# Mutating a nanobody against a UPF0058 family protein

The target is a UPF0058 family protein from Natrialbaceae, possibly one domain of it. The site considered here is a largely helical surface of acidic, basic and hydrophobic side chains.

Target sequence: MRKQELIHLHALAVELRKDVTEHETVPPDAFEEYDRYGIAPTSIHYNKPRHKESLLLLLDGICRTVGRPPTQDLPDGMR

The binder is a 125-residue nanobody, whose three variable loops are called CDR1, CDR2 and CDR3.

Starting sequence: QVQLQESGGGTVQPGGSLKLSCSAAPEVTSRSNIMGWFRQAPGQEREFVAGIRLRIGFTYYADSVKGRFTISRDNAMNAVYLQMNSVKAEDTAVYYCAAGRVPPPDSDNSEILYWGQGTQVTVSS

Predicted structure:
């Protein structure tokens, strides 16, 4: 996956977080690791591995909020 | 009370393999988001070897061990392992298990909360 595509997925995941957190009860620390890591989709100066790690932390928080197991692999379309 | 316990150290020939284990008390894994290994050779500063994020399994390696060492964790146990392959004389050190929180990328503010007591690895002919 190219860095630009990964950044677009990261931006979509941020929007998904907003929607999920408006409609679900959020576990208190679900997004703590993502927020502490501090890489947003707009942080374009960070390399692809950093954005991938940030995206995985964000998806983990989303999965914890909707009651799904943490995803260690991205969905097929995100690989 | 033992919070981190290393095992598996010993003597190994150059080019050989050795597997280190570190078991963690539940308190350690509840307060930490990363576990890993540091090493210290005589007269040297303690250096990072490998780390693994506990929830997402993302791994990190020092350049000096990349491709030769593999960090892993047991999903059922509070344990991490360091598989050391193709070992060299310069890998001789005391290996310390450590647990803590991952710093932000541009911060060198490592938050190591727990250290093990260390296990000796000696690479000799």
């Amino acid at each position: 996956m190219r860095k630009q595509e990964l950044i677009h997925l990261h931006a979509l995941a941020v929007e998904l977080r907003k929607d999920v957190t408006e409609h679900e009860t959020v576990p208190p620390d679900a997004f703590e690791e993502y927020d502490r890591y501090g890489i947003a989709p707009t942080s374009i100066h960070y390399n692809k591995p950093r954005h991938k790690e940030s995206l995985l932390l964000l998806l983990d928080g989303i999965c914890r909020t909707v009651g799904r197991p943490p995803t260690q692999d991205l969905p097929d379309g995100m690989r | 009370q033992v919070q981190l316990q290393e095992s598996g150290g010993g003597t190994v020939q150059p080019g050989g393999s050795l597997k280190l284990s570190c078991s963690a008390a539940p308190e350690v894994t509840s307060r930490s988001n990363i576990m890993g290994w540091f090493r210290q050779a005589p007269g040297q500063e303690r250096e990072f070897v490998a780390g693994i994020r506990l929830r997402i399994g993302f791994t990190y390696y020092a350049d000096s061990v990349k491709g030769r060492f593999t960090i892993s964790r047991d999903n059922a146990m509070n344990a991490v392992y360091l598989q050391m392959n193709s070992v060299k004389a310069e890998d001789t050190a005391v290996y310390y298990c450590a647990a803590g929180r991952v710093p932000p990328p541009d911060s060198d503010n490592s938050e190591i909360l727990y250290w093990g007591q260390g296990t000796q690895v000696t690479v000799s002919s």

Numbering runs sequentially along each chain, without an antibody scheme. The target's site comprises Glu32, Glu33, Arg36, Tyr37, Glu53, Leu56, Leu57, Asp60 and Arg64 in helices, and Asp29 in a loop.

All structures here are computed models, and all outcomes are predictions drawn from them, not measurements. Each mutant is built on the incumbent, the best design so far, and compared with it. Mutations are always in the binder. The first incumbent is the starting design, which has no reliable placement on the target.

## 1. Tyr60 to Asn

Binder Tyr60, in CDR2, has no assignable contacts, and Asn replaces its ring with a small amide. Predicted binding is essentially unchanged. The mutant is also unplaced, so it says little about this position, and the incumbent stays.

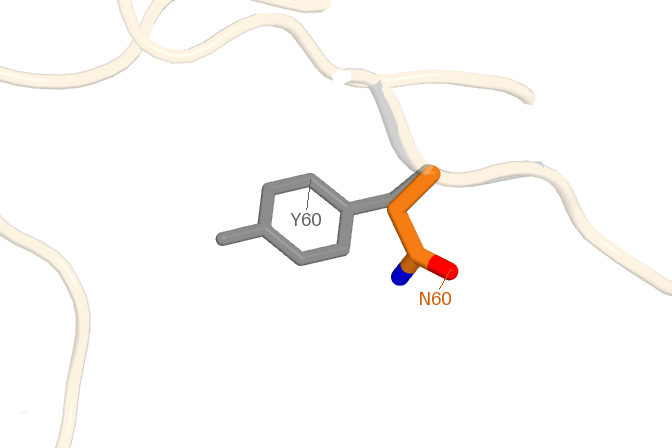
Tyr60 to Asn, with the old side chain gray and the new one orange; target residues are blue in these close-ups, but none is near enough to appear here. Dashes in these pictures mark polar contacts in a single prediction; the text goes by what most predictions agree on, which may be fewer bonds.

## 2. Arg55 to Lys

Lys keeps the positive charge of Arg55, a CDR2 residue with no established partner. The predicted effect is negative, and the mutation is dropped. Neither model is dependable enough for contacts to explain why.

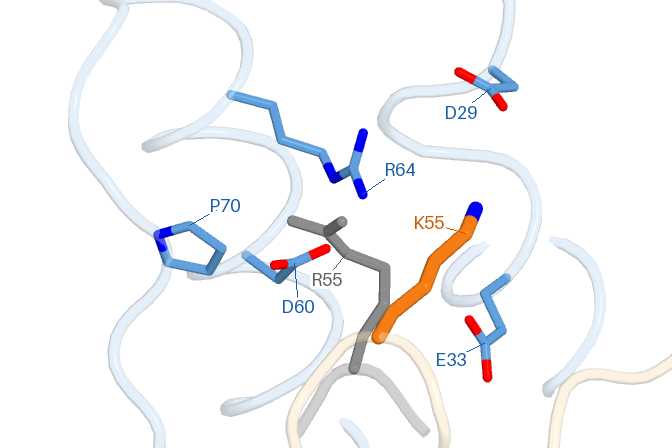
Arg55 to Lys, with target Asp29, Glu33, Asp60 and Arg64.

## 3. Pro105 to Arg

In CDR3, rigid Pro105, whose contacts are unknown, becomes a flexible, charged Arg. This mutant is inferior by the score and is set aside. Losing proline may loosen the loop, but the placement remains too uncertain to tell.

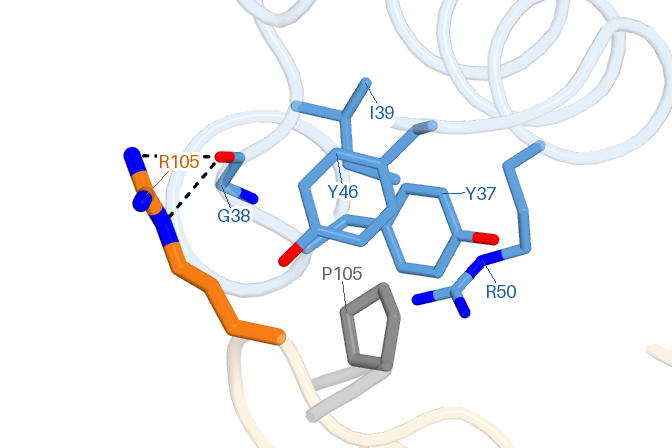
Pro105 to Arg, with target Tyr37, Ile39, Tyr46 and Arg50.

## 4. Arg53 to Lys

Binder Arg53, in CDR2, also lacks defined contacts, and Lys trades its broad guanidinium group for an amine. The swap is predicted to diminish binding, so Arg stays. No trustworthy interface emerges to account for the loss.

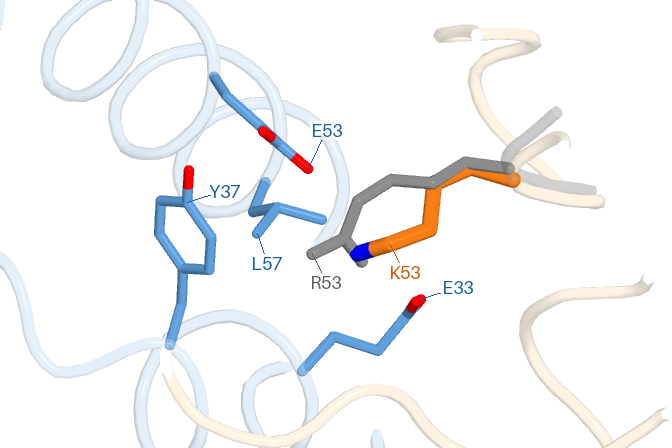
Arg53 to Lys, with target Glu33, Tyr37, Glu53 and Leu57.

## 5. Asn33 to Lys, Ile56 to Tyr and Arg101 to Tyr

One residue changes in each CDR, none with known contacts. Predicted binding is weaker, and the starting design remains the incumbent. The mutant is still unplaced, and no single mutation can be blamed.

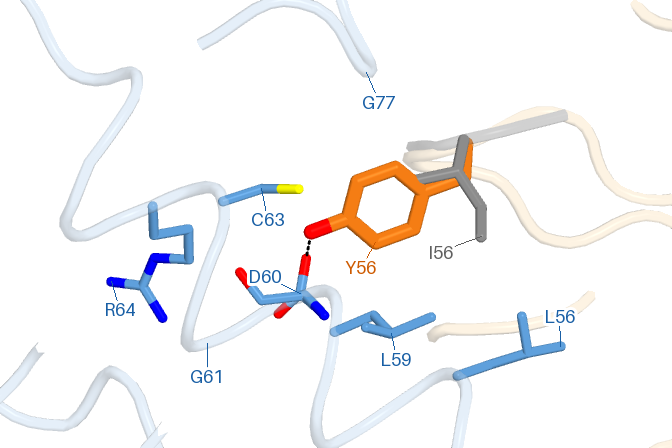
Ile56 to Tyr, with target Leu56, Leu59, Asp60 and Arg64.

## 6. Asn33 to Tyr, Phe58 to Thr and Arg101 to Lys

Again one residue without defined contacts changes in each CDR. The combination is expected to enhance affinity greatly, and it becomes the incumbent.

The binder now has a well-defined position. Its Tyr33 hydrogen-bonds to target Glu32 and rests against Glu32, Glu33 and Arg36. Thr58 meets target Glu53, and Lys101 lies along target Arg36. Tyrosine plausibly suits this patch because its ring can cover the stems of charged side chains while its hydroxyl reaches a carboxylate. The credit, however, belongs to the three mutations together.

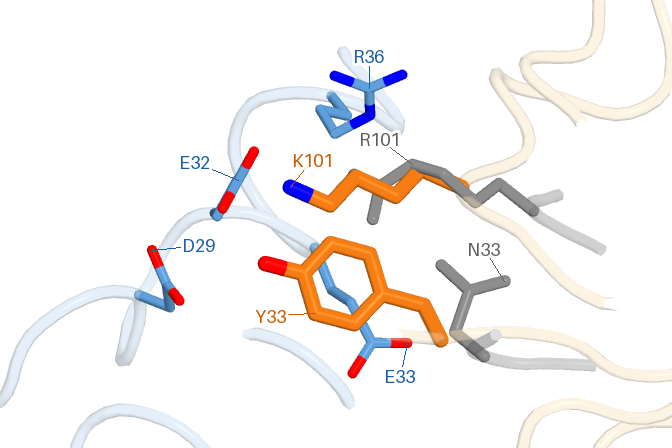
Asn33 to Tyr and Arg101 to Lys, with target Asp29, Glu32, Glu33 and Arg36.

## 7. Tyr33 to Leu and Arg53 to Ile

Binder Tyr33 makes the contacts just described, while binder Arg53 forms salt bridges with target Glu33 and Glu53 and touches Leu57. Both become aliphatic. The predicted effect is strongly negative, and the pair is rejected.

The mutant loses its defined placement. Neither replacement can hydrogen-bond through its side chain or offset a negative charge, which probably matters among these glutamates.

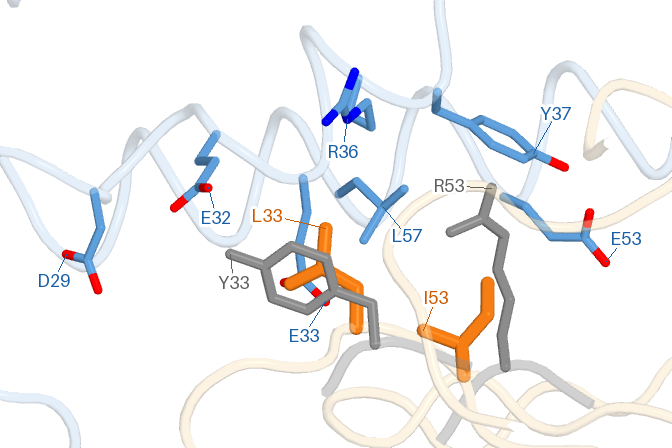
Tyr33 to Leu and Arg53 to Ile, with target Glu32, Glu33, Arg36, Glu53 and Leu57.

## 8. Ser32 to Thr

Binder Ser32, in CDR1, makes no lasting contact with the target, and Thr adds a methyl group. Predicted binding is stronger, so Thr32 is carried forward.

Thr32 has no persistent partner either, but binder Ile56 gains a contact with target Asp60. The branched side chain may subtly adjust the loops, although the contacts do not establish this.

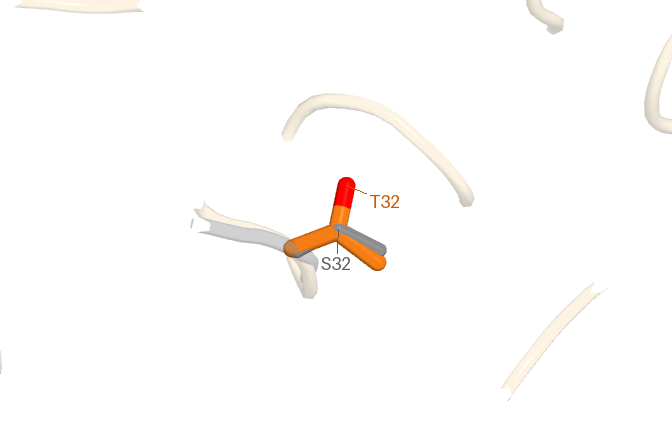
Ser32 to Thr, with no target residue close enough to be drawn.

## 9. Arg55 to Gly

Binder Arg55 lies against target Asp60 and Arg64, forming a salt bridge with the first while sitting near the like charge of the second. Gly removes the side chain. The mutant is far inferior by the score, and Arg is retained.

Gly55 keeps no steady hold on the target. The salt bridge and packing apparently outweigh any repulsion from Arg64, and glycine may also loosen the loop.

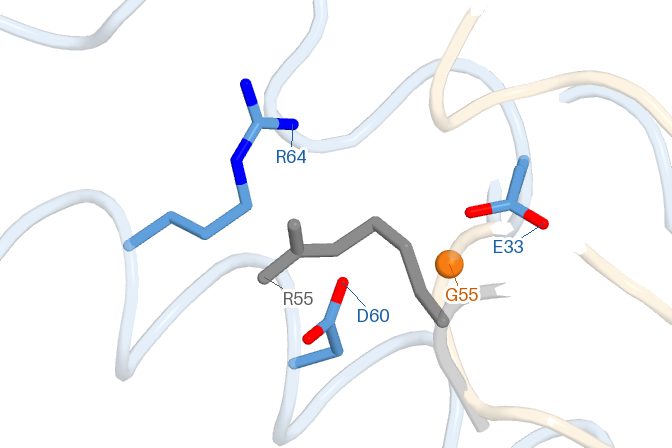
Arg55 to Gly, with target Glu33, Asp60 and Arg64.

## 10. Ile56 to Phe and Tyr60 to Ile

Binder Ile56 nestles against target Leu56, Leu57 and Asp60, and binder Tyr60 touches and hydrogen-bonds to target Glu53. Changing them to Phe and Ile is predicted to diminish binding sharply, so the incumbent stands.

The model no longer settles on an interface. Phe may be too bulky beside the leucines, and Ile lacks tyrosine's hydroxyl; either or both could be responsible.

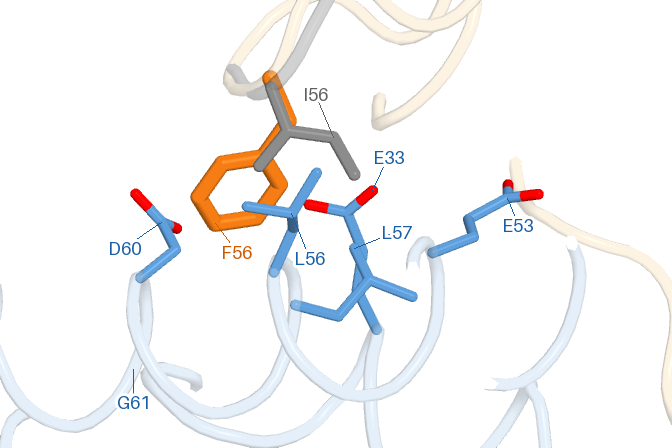
Ile56 to Phe, overlaid on the earlier design's pose, with target Leu56, Leu57 and Asp60.

## 11. Arg55 to Asp

This mutation reverses the charge of the binder residue paired with target Asp60 and adjacent to Arg64. Predicted binding is much weaker, and Asp is discarded.

No reliable placement survives. Asp would likely repel Asp60, with no sign that Arg64 compensates. Since Lys also fared worse, albeit in the unplaced starting design, arginine's shape may matter along with its charge.

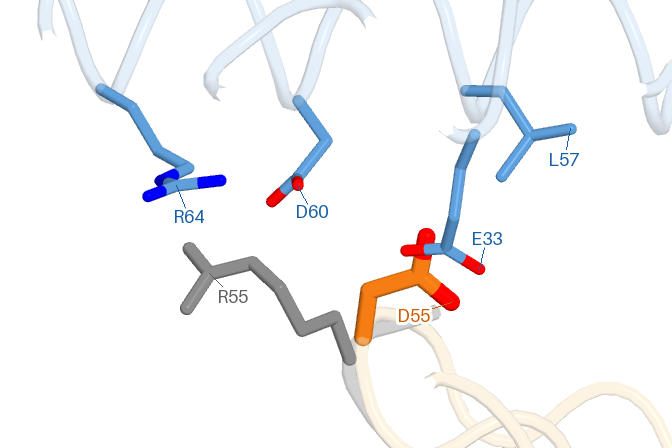
Arg55 to Asp, overlaid on the earlier design's pose, with target Glu33, Leu57, Asp60 and Arg64.

## 12. Arg53 to Met

Binder Arg53 bridges target Glu33 and Glu53 and leans on Leu57, and Met offers a long but uncharged replacement. The change is expected to reduce affinity severely and is not kept.

The binder's position becomes uncertain. Met could in principle still touch the leucine, so the missing salt bridges are the likelier cause.

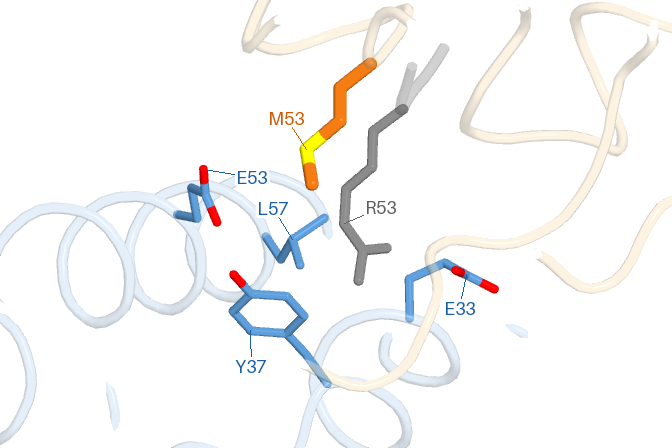
Arg53 to Met, with target Glu33, Tyr37, Glu53 and Leu57.

## 13. Tyr33 to Leu

In the current incumbent, binder Tyr33 hydrogen-bonds to target Glu32 and covers Glu32 and Glu33. This time Leu is introduced alone. The predicted effect is negative, so Tyr stays.

Leu33 still touches both glutamates, but the hydrogen bond is gone, suggesting that the hydroxyl adds something beyond packing. The milder loss also hints that removing Arg53 drove much of the drop in mutant 7.

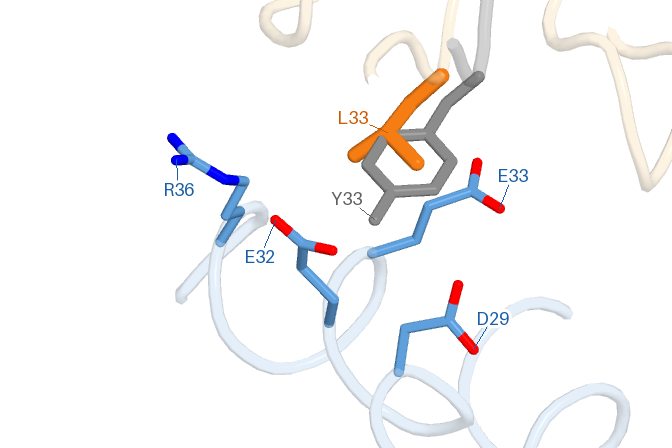
Tyr33 to Leu, with target Asp29, Glu32, Glu33 and Arg36.

## 14. Thr58 to His and Val102 to Asp

Binder Thr58 rests against target Glu53, while Val102, in CDR3, has no consistent partner. The double mutant is superior by the score and becomes the incumbent.

His58 keeps the contact with target Glu53 and adds a hydrogen bond to it. Asp102 forms a salt bridge with target Arg36. Each supplies a complementary partner for a charged side chain, a likely source of the gain, though their shares cannot be separated.

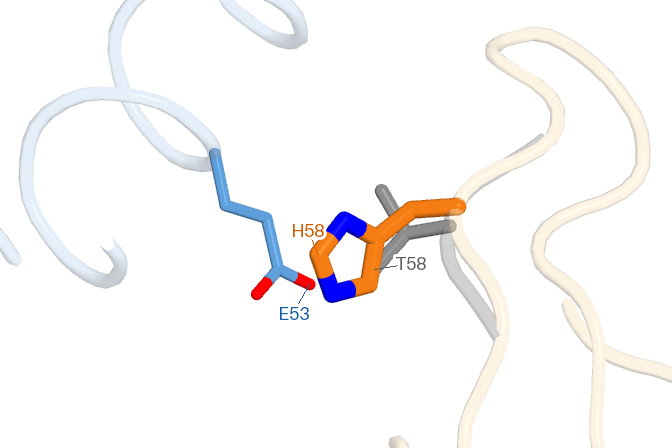
Thr58 to His, with target Glu53.

## 15. Ser110 to Tyr

Binder Ser110, in CDR3, does not regularly touch the target, and Tyr is much larger. The score barely moves, leaving the incumbent in place. Tyr110 finds no partner either, so the position seems to lie outside the interface.

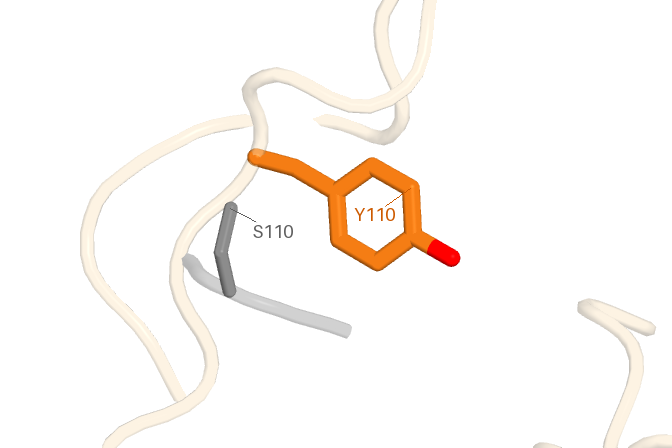
Ser110 to Tyr, with no target residue close enough to be drawn.

## 16. His58 to Asp and Tyr60 to Phe

Binder His58 and Tyr60 both hydrogen-bond to target Glu53, and His58 also packs against it. Their replacement by Asp and Phe is predicted to diminish binding greatly, and neither is kept.

The interface is no longer well defined. Asp would bring a negative charge toward the glutamate, while Phe lacks the hydroxyl. Both are plausible costs, but neither is tested alone.

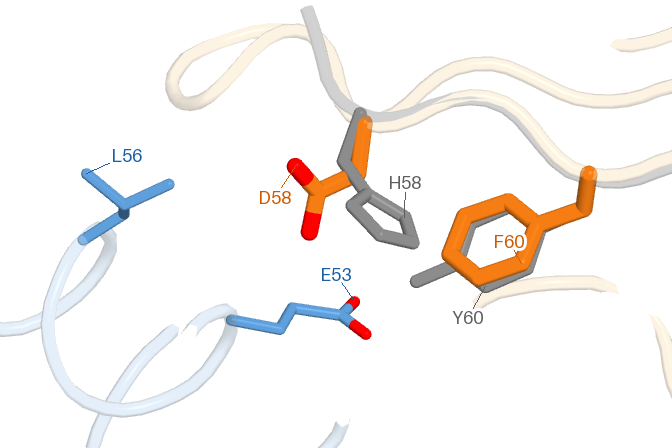
His58 to Asp and Tyr60 to Phe, overlaid on the earlier design's pose, with target Glu53 and Leu56.

## 17. Arg53 to Leu, His58 to Asn and Lys101 to His

Binder Arg53 engages target Glu33, Glu53 and Leu57, and His58 hydrogen-bonds to Glu53. Lys101 now forms a salt bridge with target Glu32 as well as touching Arg36. With all three replaced, predicted binding is far weaker, and the incumbent holds.

The mutant has no dependable placement. Stripping positive charge from an acidic site is a likely reason, but the individual costs are unresolved.

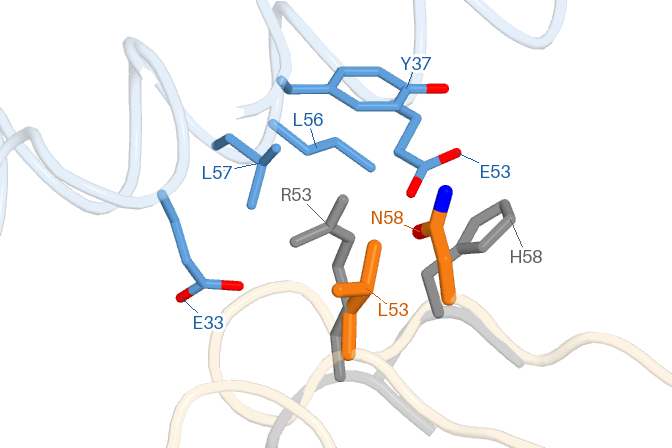
Arg53 to Leu and His58 to Asn, overlaid on the earlier design's pose, with target Glu33, Glu53 and Leu57.

## 18. Asp108 to Gly

Binder Asp108, in CDR3, has no stable target contact, and Gly removes its charge. The predicted effect is neutral, so Asp remains. Gly108 is equally uninvolved, consistent with a position away from the interface.

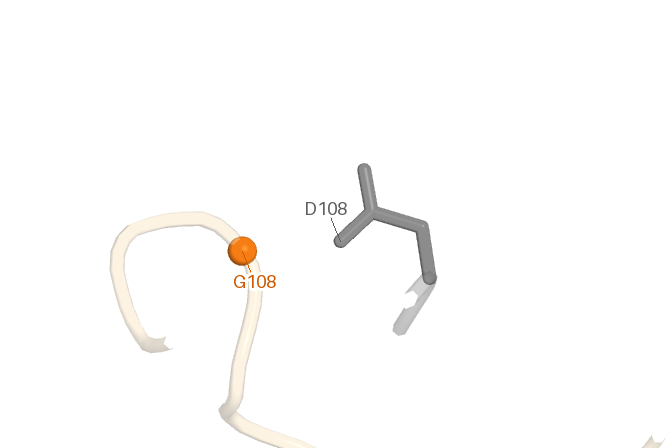
Asp108 to Gly, with no target residue close enough to be drawn.

## 19. Arg53 to Leu

Here Leu alone replaces the binder arginine that pairs with target Glu33 and Glu53 and touches Leu57. The mutation is expected to reduce affinity drastically and is rejected.

The defined placement is lost again, so this change could by itself account for mutant 17. Results with Met, Leu and, less directly, Ile suggest that hydrophobic bulk cannot replace the salt bridges. The earlier loss with Lys tentatively points to the guanidinium group's ability to span both glutamates.

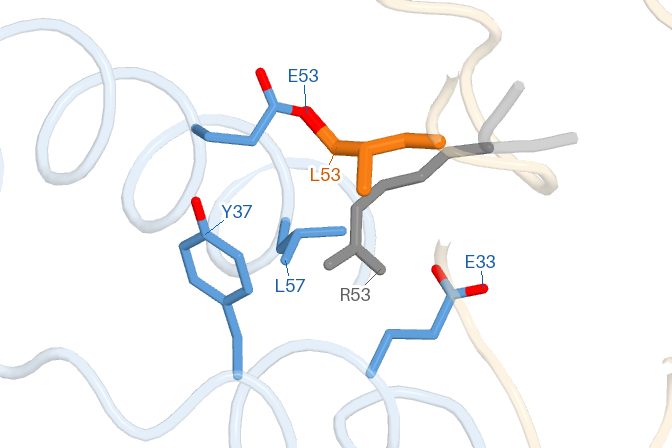
Arg53 to Leu, with target Glu33, Tyr37, Glu53 and Leu57.

## The best design and what the target wants

The best design is mutant 14. It differs from the start by Ser32 to Thr, Asn33 to Tyr, Phe58 to His, Arg101 to Lys and Val102 to Asp. It is far superior to the start by the score, and its interface is modeled with confidence.

Final sequence: QVQLQESGGGTVQPGGSLKLSCSAAPEVTSRTYIMGWFRQAPGQEREFVAGIRLRIGHTYYADSVKGRFTISRDNAMNAVYLQMNSVKAEDTAVYYCAAGKDPPPDSDNSEILYWGQGTQVTVSS

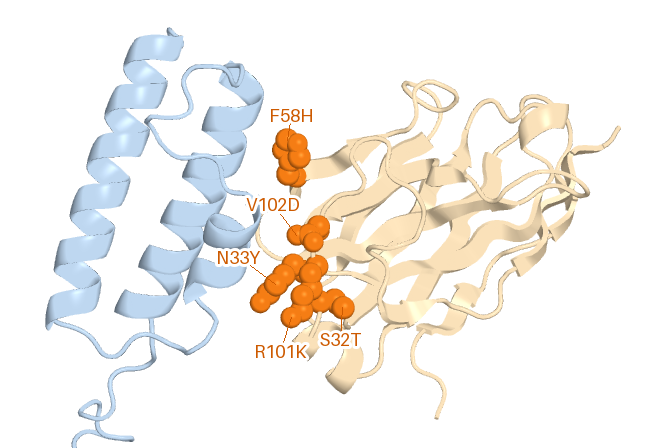
The final complex, with the target pale blue, the binder pale orange and side chains that differ from the start as orange spheres.

The predictions favor a binder that answers the target's acidic side chains with positive charges and hydrogen-bond donors. The clearest preferences are in CDR2: Arg53 between target Glu33 and Glu53, and Arg55 against target Asp60. In CDR1, Tyr33 is favored for covering target Glu32 and Glu33 while hydrogen-bonding to Glu32, and Thr32 seems to help indirectly.

Other preferences rest on combined mutations and are less certain. Binder His58 and Tyr60 offer hydrogen bonds to target Glu53, and Ile56 provides a compact hydrophobic contact with target Leu56 and Leu57. In CDR3, Lys101 pairs with target Glu32 and Asp102 with target Arg36, while positions 108 and 110 appear indifferent to the changes tried.

The predictions argue against replacing Arg53 or Arg55, removing hydrogen-bond donors near the target's glutamates, or placing acidic residues opposite its Glu53 and Asp60. Aromatic residues at binder position 56 also warrant caution, though they appear only alongside other mutations.